# Mutations in a nanobody designed against LC3C

The target was microtubule associated protein 1 light chain 3 gamma (LC3C), a ubiquitin-like autophagy protein.

Target sequence: MPPPQKIPSVRPFKQRKSLAIRQEEVAGIWAKFPNKIPVIVERYPREKFLPLLDKTKFLVPQELTMTQSLSIIRSRMVLRDTEAFYLLVNNKSLVSMSATMAEIYRDYKDEDGFVYKTYASQETFGCLESSAPLGWEQP

Starting nanobody: QLQLVESGGGLVQAGGSMRLSCAASGFGNINTMGWHRQAPGKQRELVAKIQGSSTEYDDSVKGRFTISRDNTKNTVYLQMNSLKVEDTAVYYCAALTVDDEIIDKYWGQGTQVTVSS

The target site comprised a strand (K57 to V60), a helical face (including Q68, S71, I72, S75 and R76) and nearby loops. The nanobody engaged it mainly through CDR3. Numbering is sequential along each chain and follows no antibody scheme.

All structures and binding changes were computed, and none was checked experimentally. Each mutant was made from and compared with the current lead, initially the starting nanobody.

## V98W, E101Q and K105Y

This triple CDR3 mutant was predicted to weaken binding. V98 had touched target I72, E101 had paired with the backbone of target L59, and K105 had rested against target E63. The mutant could not be placed reliably, and no single mutation could be blamed.

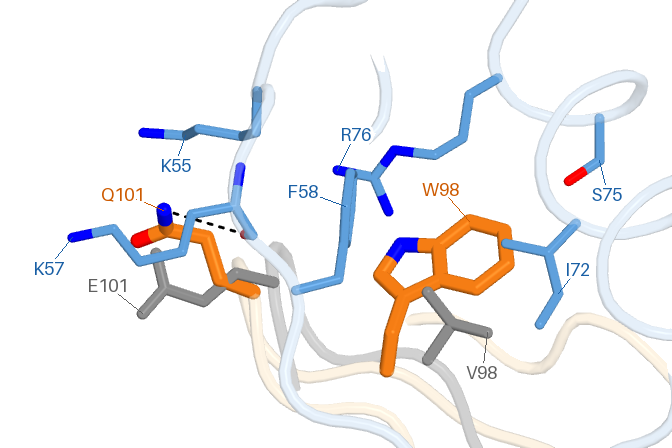
E101Q and V98W near target K55, F58 and I72, with old side chains gray, new ones orange and target residues blue. The close-ups each come from a single predicted structure, whose polar contacts are dashed; the description keeps to bonds found in a majority of the models.

## D100A

D100A in CDR3 diminished predicted binding. The aspartate had formed salt bridges with target K55 and R76, plus a backbone hydrogen bond to R76. Alanine left the binding mode uncertain, plausibly because it cannot pair with those positive charges.

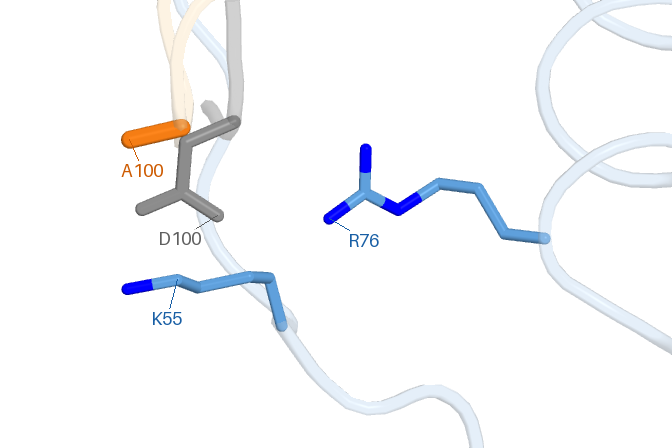
D100A beside target K55 and R76.

## I103S

Replacing CDR3 I103 with serine was predicted to weaken binding. Isoleucine had nestled against target V60, P61 and I72, with backbone hydrogen bonds to K36 and L59. No dependable complex emerged, suggesting that small, polar serine could not fill this hydrophobic patch.

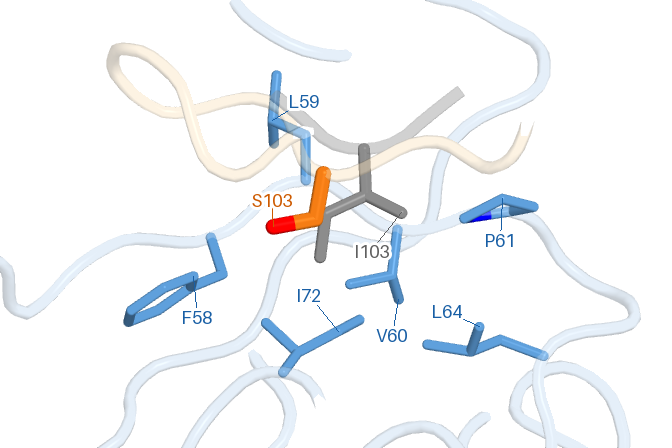
I103S among target V60, P61 and I72.

## L96K

Predicted binding diminished with L96K in CDR3. Leucine had lain against target L64 and Q68. The mutant's placement was uncertain, but partly burying a charge beside L64 would probably be costly.

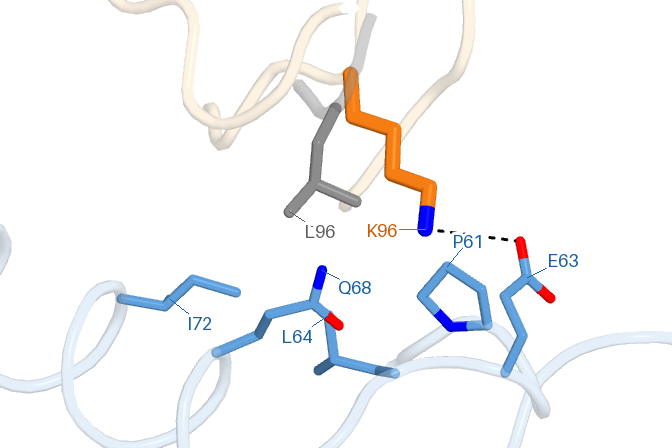
L96K near target L64 and Q68.

## D104S

D104S in CDR3 was predicted to boost binding, and this mutant became the current lead. A salt bridge with target K36 gave way to a hydrogen bond, while binder E101 gained contact with target F58. The smaller, neutral residue may have let the loop settle better along the strand.

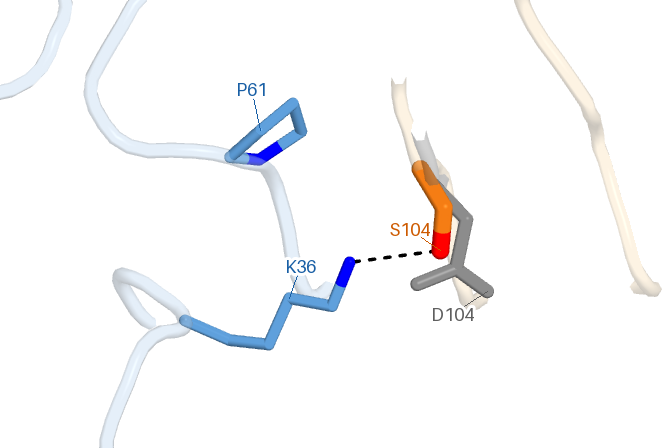
D104S beside target K36 and P61.

## E101D

Shortening CDR3 E101 to aspartate left predicted binding about the same, and the mutation was not kept. Both residues touched target F58 and paired with L59 through the backbone, an interaction that needs no particular side-chain length.

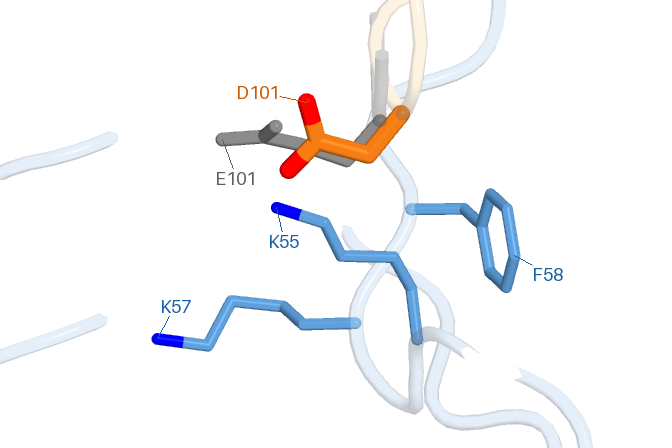
E101D near target K55, K57 and F58.

## L96N

L96N was predicted to weaken binding greatly. In the current lead, leucine contacted target L64 and I72, whereas asparagine gave no trustworthy arrangement. Together with L96K, this suggested that the position needed a nonpolar side chain.

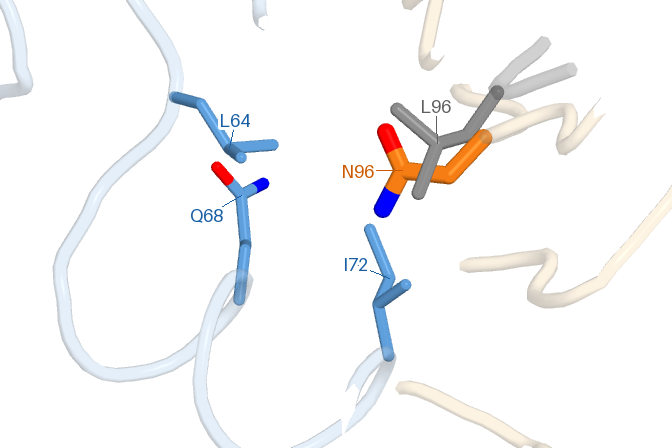
L96N near target L64, Q68 and I72.

## D100R, I102L and I103L

Together, these CDR3 mutations sharply diminished predicted binding. D100 had paired with target K55 and R76 despite nearby D54, I102 had touched target F33 and L59, and I103 had met target F58, V60, P61 and I72. The new contacts were unresolved. Charge reversal was a plausible cause, but could not be separated from the altered branching of the leucines.

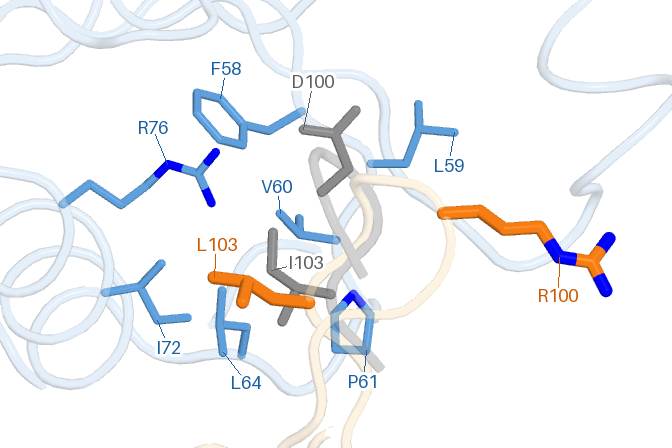
I103L and D100R overlaid on the earlier design's pose, near target V60, I72 and R76.

## Q51R

Q51R in CDR2 made little difference to predicted binding and was set aside. Arginine preserved glutamine's hydrogen bond to target S71, and its charge found no new partner.

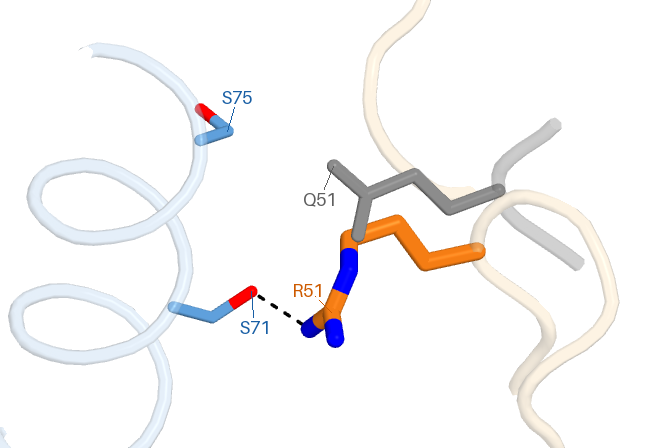
Q51R beside target S71 and S75.

## I103R

Arginine in place of I103 was predicted to diminish binding severely. Isoleucine's fit against target F58, V60, P61 and I72 gave way to an uncertain complex. As with serine, a polar group probably suited this nonpolar surface poorly, and arginine added bulk and charge.

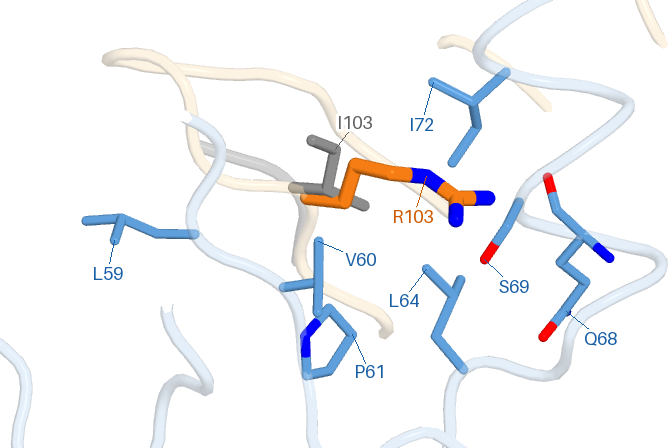
I103R overlaid on the earlier design's pose, near target V60, P61, L64 and I72.

## E101T

E101T was predicted to strengthen binding and joined D104S in the current lead. Threonine kept the backbone pairing with target L59 and the F58 contact, and also touched K55, although binder I103 lost contact with F58. Its compact, branched shape may have favored strand-like geometry more than glutamate or aspartate did.

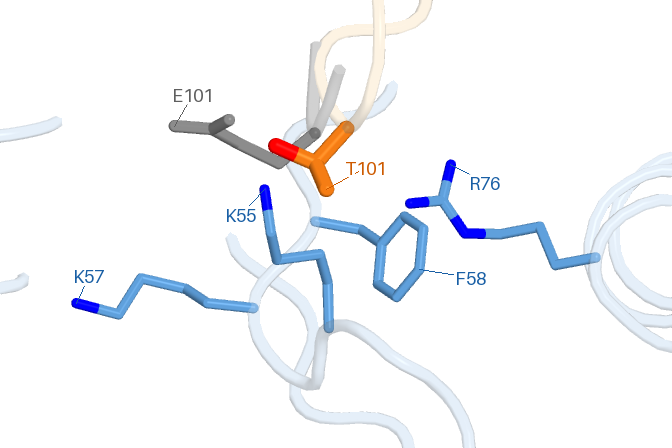
E101T near target K55, K57 and F58.

## K105Y

Alone, K105Y left predicted binding essentially unchanged and was not adopted. Tyrosine retained lysine's contact with target P61 and added E63. Binder L96 reached target Q68 and binder W107 hydrogen-bonded to target E63, but binder I102 lost contact with target K36. These shifts may have offset one another.

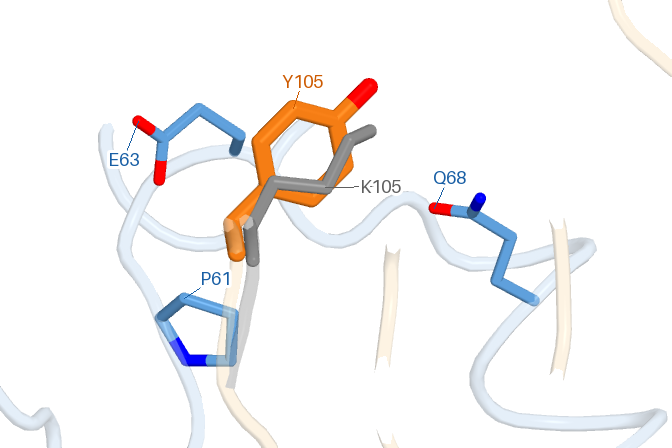
K105Y near target P61, E63 and Q68.

## V98W

On its own, V98W was predicted to weaken binding greatly. Tryptophan kept valine's contact with target I72 and reached S75, while binder I102 lost contact with target K36. These contacts did not explain so large a loss, though the bulky ring may have strained the loop.

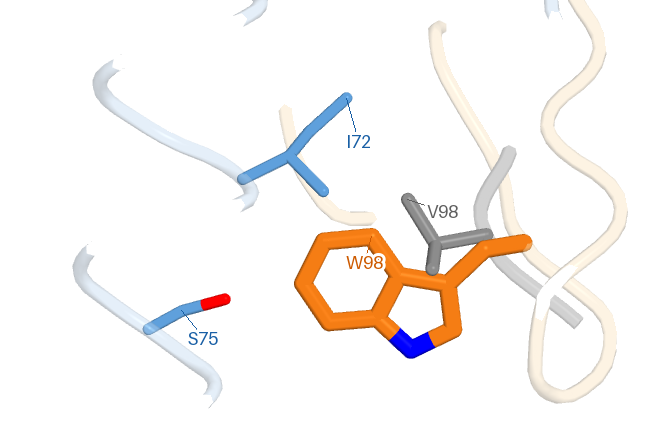
V98W beside target I72 and S75.

## T32E, E56D and K105Y

This combination was predicted to boost binding, and all three mutations entered the current lead. In CDR1, E32 hydrogen-bonded to target Q68, where threonine had made no persistent contact. CDR2 position 56 had no stable partner before or after. Y105 again added target E63 to P61, with the same shifts at binder L96 and I102. Because K105Y alone had been neutral, the E32 bond was a plausible contributor, but its effect was not isolated.

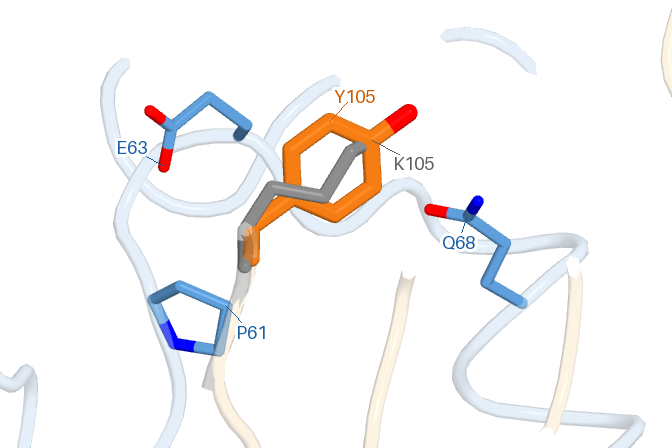
K105Y beside target P61, E63 and Q68.

## N31F

N31F in CDR1 strengthened predicted binding and was carried forward. Asparagine had lacked a lasting contact, whereas phenylalanine lay across target S71, I72 and S75. The ring probably extended the buried surface along the helix.

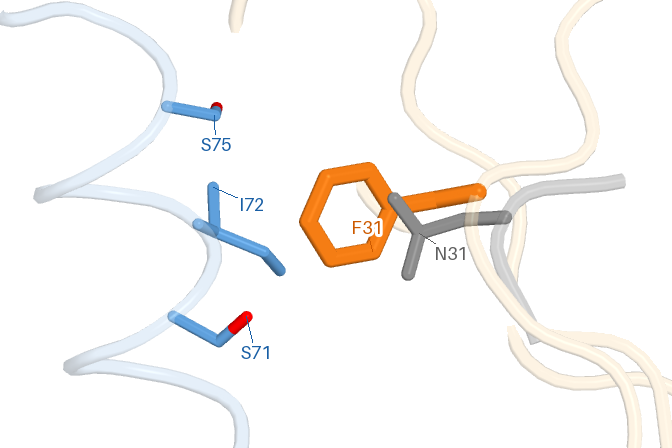
N31F near target S71, I72 and S75.

## F31Y

Predicted binding held steady with F31Y, so phenylalanine stayed. Tyrosine covered the same residues and added hydrogen bonding to target S71, including its backbone. That bonding may only have repaid the cost of removing water from the hydroxyl.

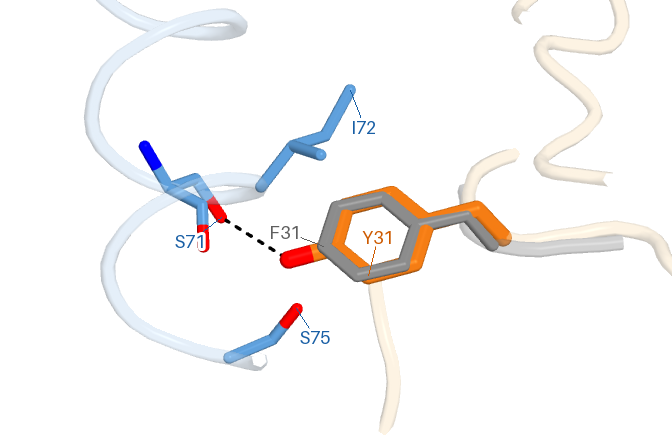
F31Y near target S71, I72 and S75.

## Q51R, T101P and Y105F

This triple mutant was predicted to diminish binding. Position 51 still only grazed target S71, and F105 added target L64 and Q68 to its contacts. P101 kept a backbone bond with target L59 but lost K55 and F58, while binder D100 lost its K55 salt bridge and its backbone bond to R76. Proline may have distorted the loop, although it was never tested alone.

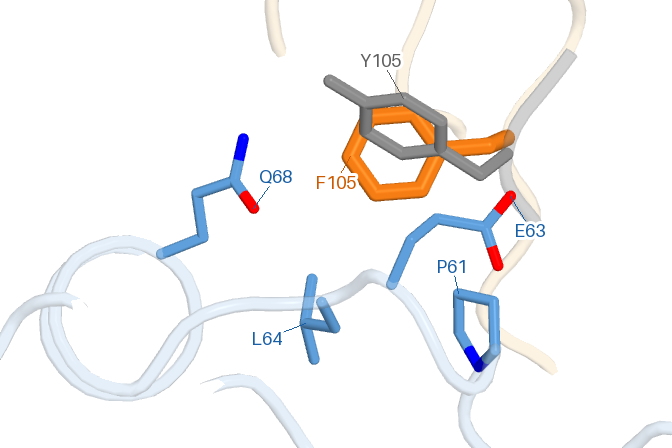
Y105F near target P61, E63, L64 and Q68.

## Y105N

Y105N had no appreciable effect on predicted binding, and tyrosine was retained. Asparagine still touched target P61 and E63 and added a hydrogen bond to E63, suggesting that a ring was dispensable here.

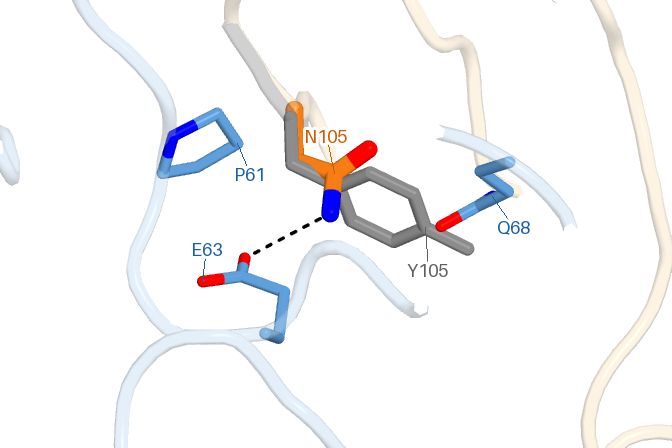
Y105N near target P61, E63 and Q68.

## The final design

The best design carried N31F, T32E, E56D, E101T, D104S and K105Y. It was predicted to bind far more strongly than the starting nanobody, with a confidently modelled interface.

Final sequence: QLQLVESGGGLVQAGGSMRLSCAASGFGNIFEMGWHRQAPGKQRELVAKIQGSSTDYDDSVKGRFTISRDNTKNTVYLQMNSLKVEDTAVYYCAALTVDDTIISYYWGQGTQVTVSS

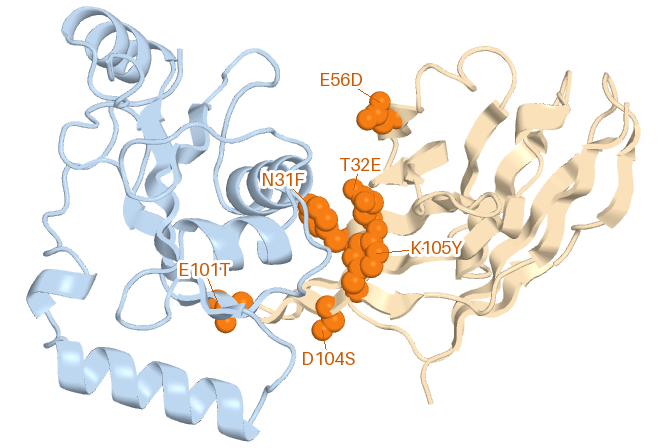
The final complex, with the target pale blue, the binder pale orange and side chains that differ from the start as orange spheres.

## What the predictions favored

The predictions favored a CDR3 whose backbone paired with target L59 at positions 101 and 103. They preferred hydrophobic L96 and I103 over the target surface around V60, L64 and I72, compact V98 against target I72, and acidic D100 facing target K55 and R76. Small hydroxyl residues outperformed the acidic ones tried at 101 and 104.

In CDR1, an aromatic residue at 31 suited the target helix, and E32 possibly helped through target Q68. Binder positions 51 and 105 tolerated alternatives. The predictions argued against polar or charged residues at 96 and 103, tryptophan at 98, removal of the acid at 100 and, less certainly, proline at 101.